# Design review: a minibinder against an AbiEii/AbiGii family toxin

The starting design was an 82-residue minibinder that laid two helices and an N-terminal loop against a largely helical surface. Its target was a Bacillota nucleotidyl transferase of the AbiEii/AbiGii toxin family, possibly one domain of the full protein. All structures and binding outcomes described here were computed, not measured.

Target sequence: MVKAYTQETILAEKYETIIRRNVGNTRARDFYDLHLLYRLYRENADWNLLKQAVLATAKKRDSLSVLQNTKRIMLALEESTILQHLWKRYQAQNLYAREITYPAIMETVKEFTEKMNFQQER

Starting binder sequence: SSSSGPISAKELELYEEHLEDFAAKRRAKSAGADDDDDDDDDDDDDDERDDRWYRLMRMLLRREKAKFAAAASAEEEEEESD

Structure prediction before any mutation:
């Protein structure tokens, strides 16, 4: 009927934004949304469909090359004190996020990245 | 660690609160309420502000809450002793 959002499309857009913006991201809400939605999705995941959605998003946004650097980006995200402070500020302003630690958020992004498996030697 | 386990009923309730807050802010913007560019709840990606996105999210949360309600009923049946 109308353009339908799917779980894969939503997750793909959140994930691509997080990876593309890297340590310069100012949108803490994207981390929160990804954290919850990914944990819901992975219980019955279609990993191939999700991977295709991420590729389609990156192609549309001209960011396919970013997906080739995901291991380096993950290291930068985990080490970023700027993002850690952004997350703490978000938690202070949003009670619903108070129990979700920055390491927990990063583990979600890391697990997602591992499932996507874009950065392989070959 | 805390991130690898299944989502809890408490987390689902908190996410519903987040969605309602988001929807309220969207309604205020649509009504022309004062909202300066110093809000950090939005970016270049307008697709997330679509009613379809919001409805999908509510549907997903409703389905997940039903799983917890079913689990709670099963526990009550097992503990029923009179």
């Amino acid at each position: 009927m109308v353009k339908a959002y799917t779980q894969e499309t939503i997750l793909a857009e959140k994930y691509e934004t997080i990876i593309r913006r890297n340590v310069g991201n100012t949108r803490a809400r994207d981390f929160y949304d990804l954290h919850l939605l990914y944990r819901l999705y992975r219980e019955n995941a279609d990993w191939n469909l999700l991977k295709q959605a991420v590729l389609a998003t990156a192609k549309k946004r001209d960011s396919l090359s970013v997906l080739q650097n995901t291991k380096r980006i993950m290291l930068a995200l985990e080490e970023s004190t700027i993002l850690q402070h952004l997350w703490k500020r978000y938690q202070a302003q949003n009670l619903y996020a108070r129990e979700i630690t920055y390491p927990a958020i990063m583990e979600t992004v890391k697990e997602f990245t591992e499932k996507m498996n874009f950065q392989q030697e070959r | 660690s805390s991130s690898s386990g299944p989502i809890s009923a408490k987390e689902l309730e908190l996410y519903e609160e987040h969605l309602e807050d988001f929807a309220a802010k969207r309604r205020a913007k649509s009504a022309g309420a004062d909202d300066d560019d110093d809000d950090d709840d939005d970016d270049d990606d307008d697709d997330e502000r679509d009613d379809r996105w919001y409805r999908l999210m509510r549907m997903l949360l409703r389905r997940e809450k039903a799983k917890f309600a079913a689990a709670a009923s099963a526990e009550e049946e097992e503990e029923e002793s009179d």

The binder's loop made backbone hydrogen bonds to target Arg39 and Arg42. On its first helix, Tyr15 and His18 lay against target Tyr32 and hydrogen-bonded to target Asp33. On its second, Trp53, Leu56 and Met57 gathered around target Ile10. Below, residues belong to the binder unless identified as the target's.

## 1. I7Y+L60S

The predicted grip of the I7Y+L60S variant on the target loosened. Ile7, in the loop, had rested on target Leu36, Arg39 and Leu40, and Leu60, in the second helix, on target Gln7. The variant could not be placed reliably, so its contacts were unknown. Tyrosine may have been too bulky, or serine too small to replace leucine.

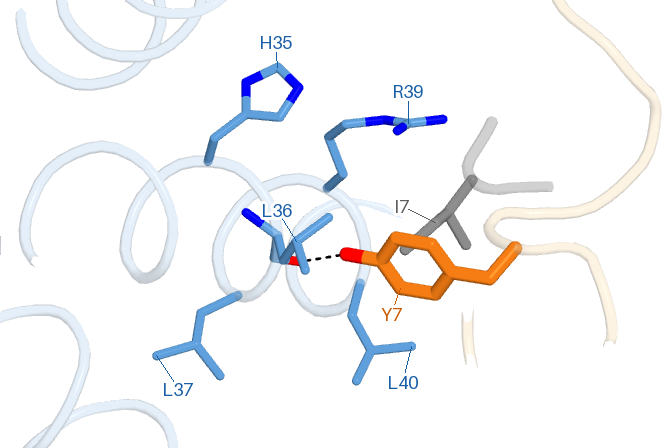
I7Y beside target Leu36, Arg39 and Leu40, with the old side chain gray, the new one orange and target residues blue. The close-ups each come from a single predicted structure, whose polar contacts are dashed; the text follows the consensus of the predictions, so the two can differ.

## 2. E17F+R52Y

The model suggested that E17F+R52Y left affinity lower than before. Glu17, in the first helix, had only grazed target Tyr96, while Arg52, in the second, lay against target Tyr5 and hydrogen-bonded to the backbone of target Lys3. Losing that bond may have mattered, but no dependable pose emerged, and neither mutation was tested alone.

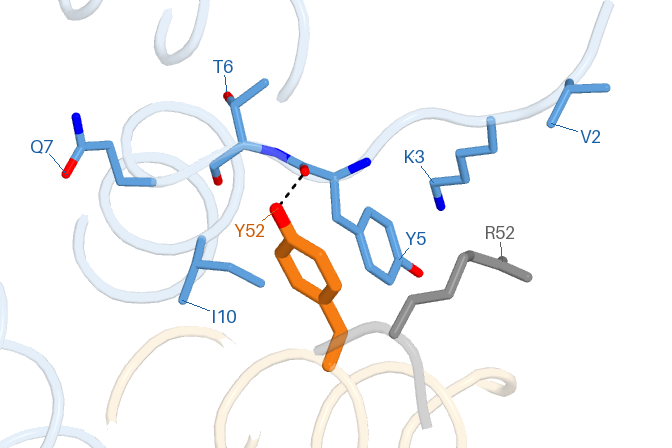
R52Y near target Lys3, Tyr5 and Ile10.

## 3. L14D+D46E

The L14D+D46E form was predicted to grip the target more tightly, and it became the working design. In the first helix, Asp14 kept leucine's contact with target Tyr96 and added target Leu95. In the second, Glu46 brushed target Arg27, where aspartate had found no steady partner. The binder shifted, giving Glu11 a hydrogen bond to target Tyr32 while Gly5 and Pro6 lost their backbone bonds to the target. Either mutation could have supplied the gain.

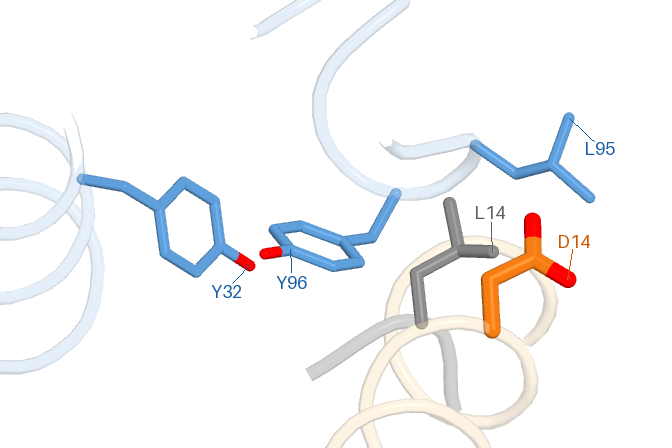
L14D beside target Tyr32, Leu95 and Tyr96.

## 4. H18Y

With H18Y, predicted binding held steady, and the mutation was not kept. In the working design, His18 touched only target Tyr96. The longer tyrosine also reached target Tyr32 and Leu36 and hydrogen-bonded to target Arg29 and Asp33. However, the binder moved and Glu11 lost its bond to target Tyr32, so gains and losses may have cancelled.

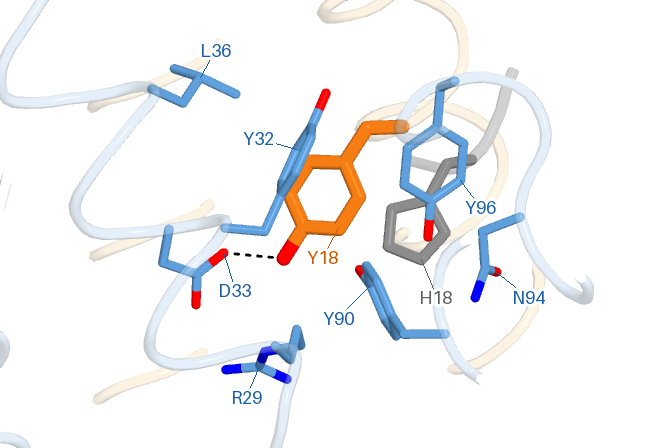
H18Y among target Arg29, Tyr32, Asp33 and Tyr96.

## 5. H18Y+D39E

The modelled grip of the H18Y+D39E variant neither tightened nor loosened. Tyr18 made the same contacts as in the previous variant, and Glu11 again lost its bond. Loop position 39 had no lasting target contact as either acid. Neither mutation was carried forward.

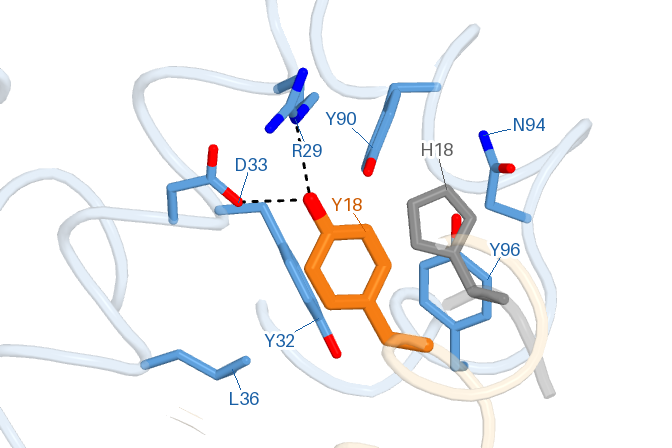
H18Y near target Arg29, Asp33, Leu36 and Tyr96.

## 6. I7V+E46D

The model suggested that I7V+E46D left affinity where it was, so the working design stood. In a shifted pose, Val7 settled onto target Leu36, Arg39 and Leu40, which isoleucine had been only skimming. Asp46 exchanged a glancing contact with target Arg27 for salt bridges to target Arg20 and Arg21. Asp50 lost its bridge to target Arg29, perhaps offsetting these gains.

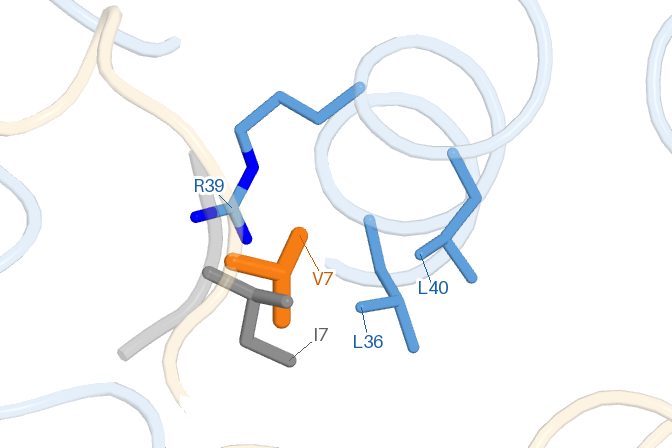
I7V beside target Leu36, Arg39 and Leu40.

## 7. Y15F

The Y15F form was expected to grip the target just as tightly, and was not adopted. Tyr15 had lain against target Tyr32, Leu36 and Tyr96. Without the hydroxyl, the ring met target Leu36 and Leu40 as the binder repositioned. The hydroxyl thus seemed dispensable here, plausibly because leucines suit a nonpolar ring.

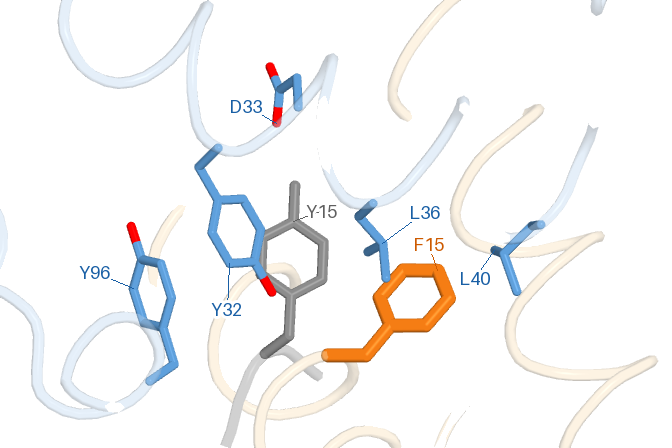
Y15F among target Tyr32, Leu36, Leu40 and Tyr96.

## 8. S2A+E64A

With S2A+E64A, computed binding was about the same, and the pair was set aside. Loop position 2 made no steady contact before or after. In the second helix, Ala64 still touched target Leu40, as glutamate had. The pose changed, with Tyr15 gaining a hydrogen bond to target Asp33 and Trp53 losing one.

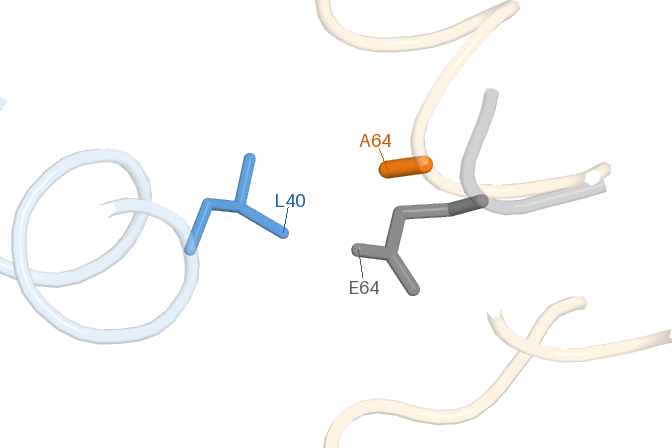
E64A beside target Leu40.

## 9. R49F+W53M

The predicted grip of the R49F+W53M variant tightened greatly, making it the working design. Arg49 had lacked a steady partner, whereas Phe49 lay against target Ile10, Glu13 and Lys14. One helical turn along, Trp53 had contacted target Arg29 and hydrogen-bonded to target Asp33. Met53 gave up that bond and fitted against target Ile10, Lys14, Asp33 and Leu37 in a shifted pose.

The ring and the flexible methionine probably covered the nonpolar surface around target Ile10 better, including the hydrocarbon stems of the charged side chains there. Their separate shares of the gain remained unknown.

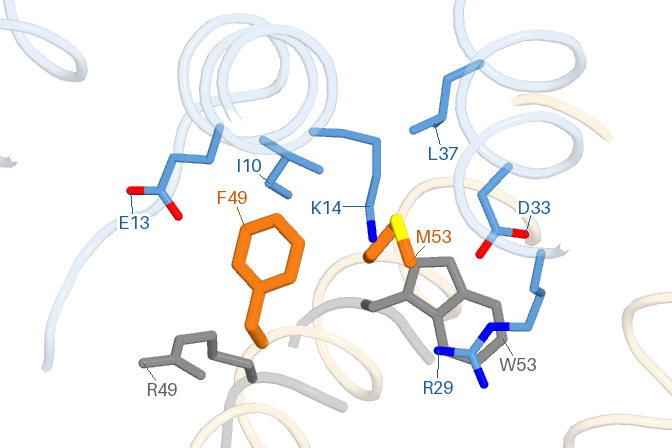
R49F+W53M among target Ile10, Glu13, Lys14, Asp33 and Leu37.

## 10. E17Q+E64M

The model suggested that E17Q+E64M left affinity far lower, and the pair was dropped. Gln17 lost glutamate's contact with target Tyr96. Met64 stayed on target Leu40 and removed a like-charge pairing with target Glu43, ordinarily a helpful change. But the binder moved, breaking the salt bridge from Glu46 to target Arg27 and parting Met53 from target Leu37. That wider rearrangement may explain the loss.

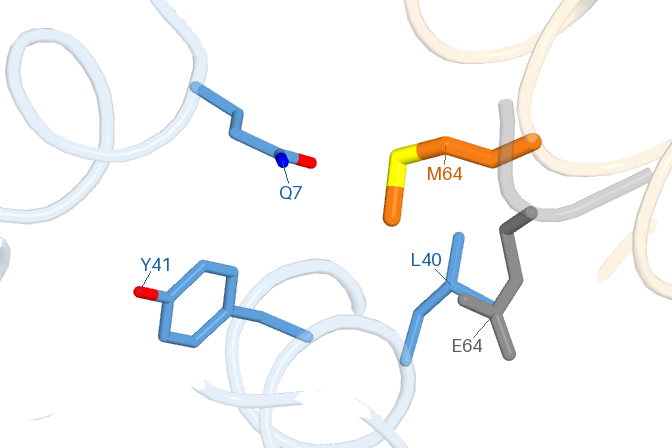
E64M near target Gln7, Leu40 and Tyr41, with the old binder overlaid on the new pose.

## 11. D40P

The D40P form was predicted to hold the target just as tightly, and was not retained. Neither residue had a steady target contact. Proline often disrupts helices, but position 40 lay at the start of the second helix, where it is more easily tolerated.

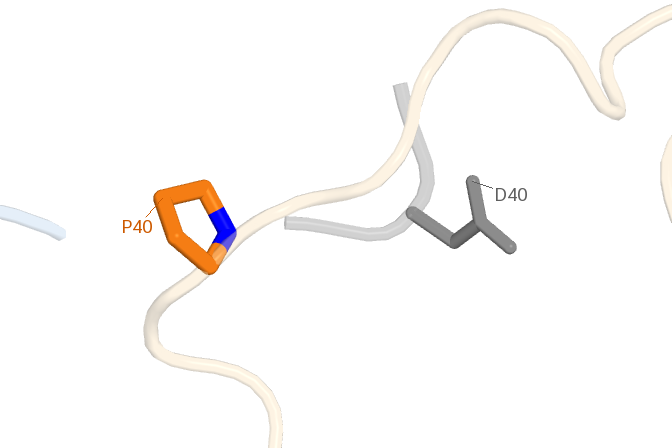
D40P with the old binder overlaid on the new pose and no target residue close enough to draw.

## 12. D14I

With D14I, predicted binding weakened sharply, so Asp14 stayed. Aspartate had touched target Tyr96 while sitting near the like charge of target Glu99. Isoleucine contacted both without that repulsion. Elsewhere, though, Glu17 came off target Tyr96, His18 off target Arg29 and Met53 off target Lys14. The branched, nonpolar side chain may have disturbed how the helices sat, since its own contacts did not explain the drop.

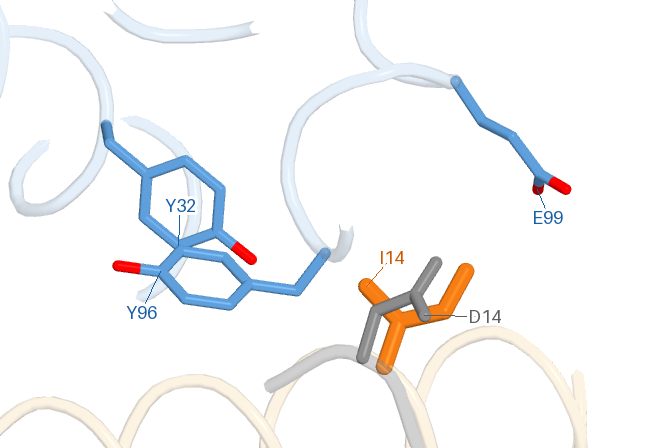
D14I beside target Tyr32, Tyr96 and Glu99.

## 13. S3L+F22E

The modelled grip of the S3L+F22E variant loosened, and it was discarded. In the loop, Leu3 touched target Glu107 but lacked serine's backbone bond to target Arg42. In the first helix, Glu22 formed a salt bridge with target Arg29, which phenylalanine had only brushed. The pose shifted and His18 lost contact with target Arg29 and Tyr32, possibly costing more than the bridge returned.

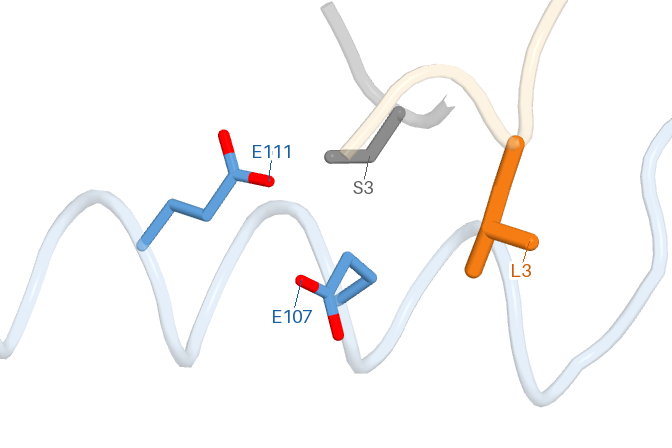
S3L near target Glu107 and Glu111.

## 14. L56Y

The model suggested that L56Y left affinity lower than before, so leucine remained. Tyr56 kept the second-helix contacts that leucine had made with target Gln7, Ile10 and Leu37, and added a hydrogen bond to that glutamine. The contacts did not account for the loss, though the rigid ring may have fitted less comfortably.

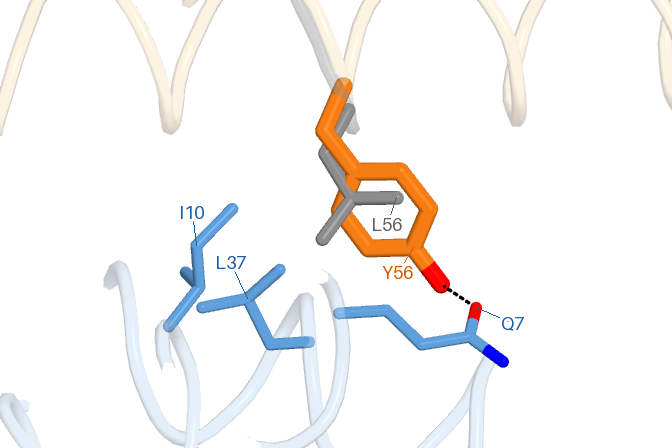
L56Y beside target Gln7, Ile10 and Leu37.

## 15. H18Y

The H18Y form was predicted to grip the target more tightly this time, and it became the working design. Like histidine, Tyr18 lay against target Arg29, Tyr32 and Tyr96 and hydrogen-bonded to target Asp33. It gained contact with target Leu36 but lacked histidine's bond to target Tyr96, and Tyr54 lost a bond to target Asp33.

The same mutation had made little difference in variants 4 and 5, where the binder moved. With Phe49 and Met53 present, the pose may already have suited the larger ring, letting its extra reach count.

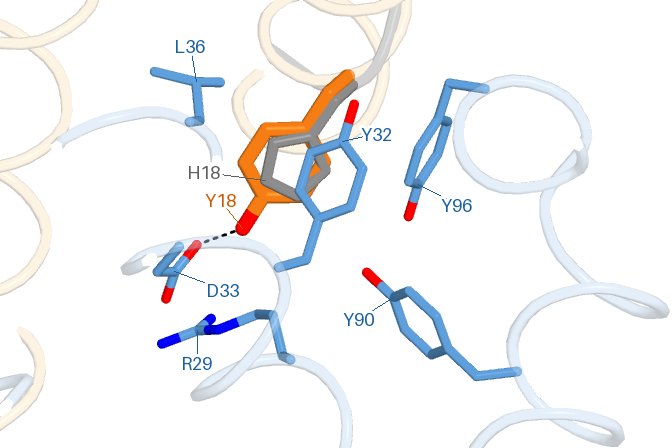
H18Y among target Arg29, Tyr32, Asp33, Leu36 and Tyr96.

## 16. S2A+S4V

With S2A+S4V, computed binding held steady, and both serines were kept. Position 2 traded a faint contact with target Arg39 for faint ones with target Ala104 and Glu107. Val4 preserved the backbone bond to target Arg42, added one to target Arg39, and leaned on both arginines and target Glu111. Extra contacts may be worth little on a probably mobile terminus.

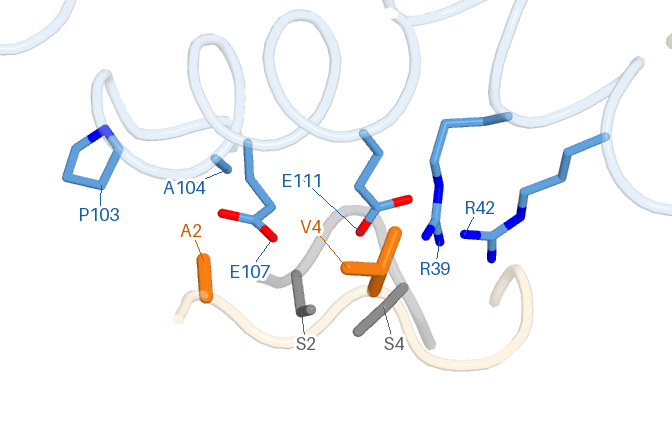
S2A+S4V near target Arg39, Arg42, Ala104, Glu107 and Glu111.

## 17. D39E

The predicted grip of the D39E variant was neither tighter nor looser, leaving the working design unchanged. The mutation lengthened a loop side chain without altering its charge, and neither acid engaged the target steadily.

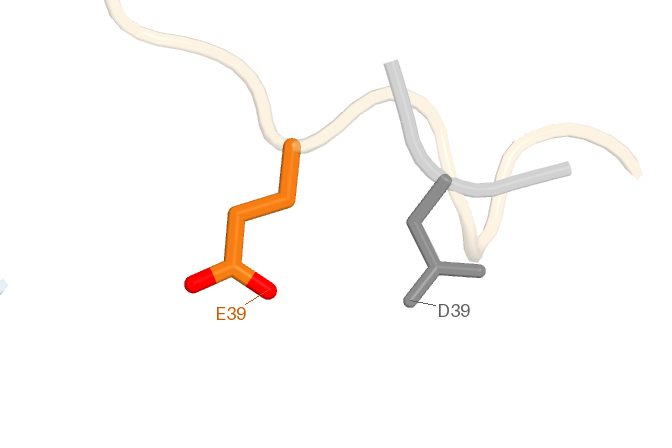
D39E with the old binder overlaid on the new pose and no target residue within drawing range.

## 18. K10R

The model suggested that K10R left affinity where it was, and it was not taken up. Lys10, in the first helix, had rested against target Glu99. Arginine formed a salt bridge there but also approached target Arg98, so attraction and repulsion may have balanced.

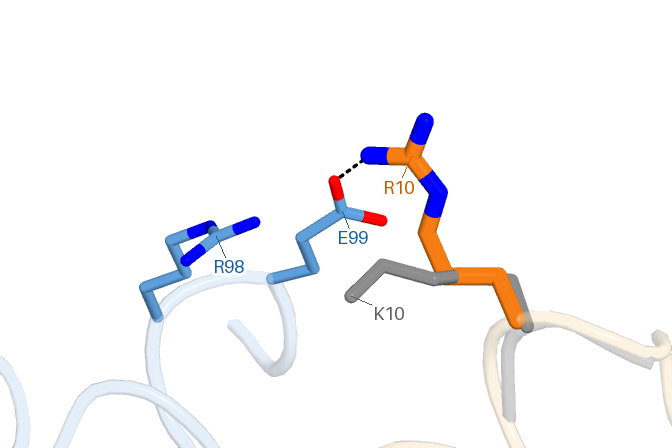
K10R beside target Arg98 and Glu99.

## 19. K67R

The K67R form was expected to grip the target just as tightly, so lysine stayed. Arg67, in the second helix, preserved the salt bridge to target Glu43 and added a hydrogen bond to target Asn44. Competition from water may have left that bond with little value.

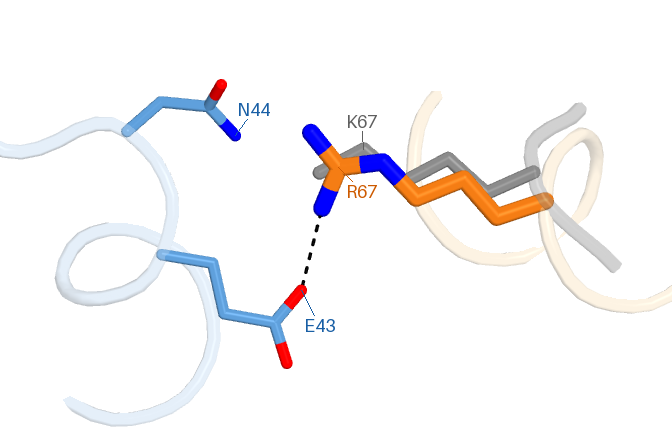
K67R beside target Glu43 and Asn44.

## The final design and what the target favored

The best design was variant 15, carrying L14D+H18Y+D46E+R49F+W53M. It was predicted to bind far better than the starting design, with a confidently modelled interface.

Final binder sequence: SSSSGPISAKELEDYEEYLEDFAAKRRAKSAGADDDDDDDDDDDDEDEFDDRMYRLMRMLLRREKAKFAAAASAEEEEEESD

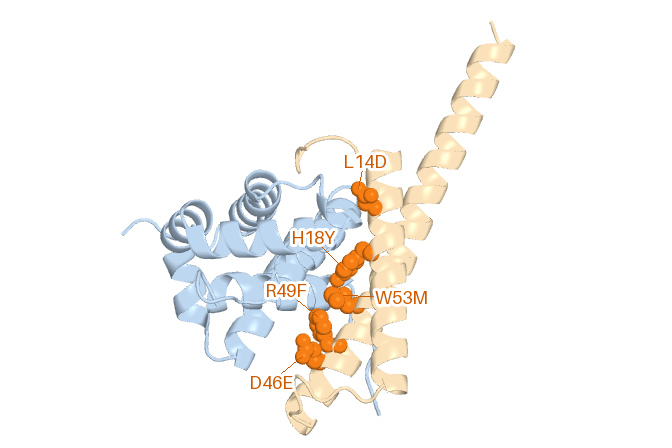
The final complex, with the target pale blue, the binder pale orange and side chains that differ from the start as orange spheres.

On the second helix, the predictions favored nonpolar side chains over the patch formed by target Ile10, Lys14 and Leu37. Phe49 and Met53 together brought the largest gain, with Leu56 and Met57 alongside. On the first helix, they favored aromatic rings at positions 15 and 18 near target Tyr32 and Leu36. Phenylalanine served as well as tyrosine at 15 when tested, while tyrosine outperformed histidine at 18 only after R49F+W53M. Position 14 strongly preferred aspartate to isoleucine, despite the nearby acid.

Around this core, the final model had loop backbone bonds to target Arg39 and Arg42, and salt bridges from Glu11, Glu46, Asp50 and Lys67 to target Arg39, Arg27, Arg29 and Glu43, respectively. Adding contacts at the edges brought no clear predicted benefit. The predictions argued against tyrosine at 56 and isoleucine at 14, and against I7Y+L60S, E17F+R52Y, E17Q+E64M and S3L+F22E, judged only as pairs. Overall, they favored close nonpolar and aromatic packing by both helices over simply adding hydrogen bonds or salt bridges.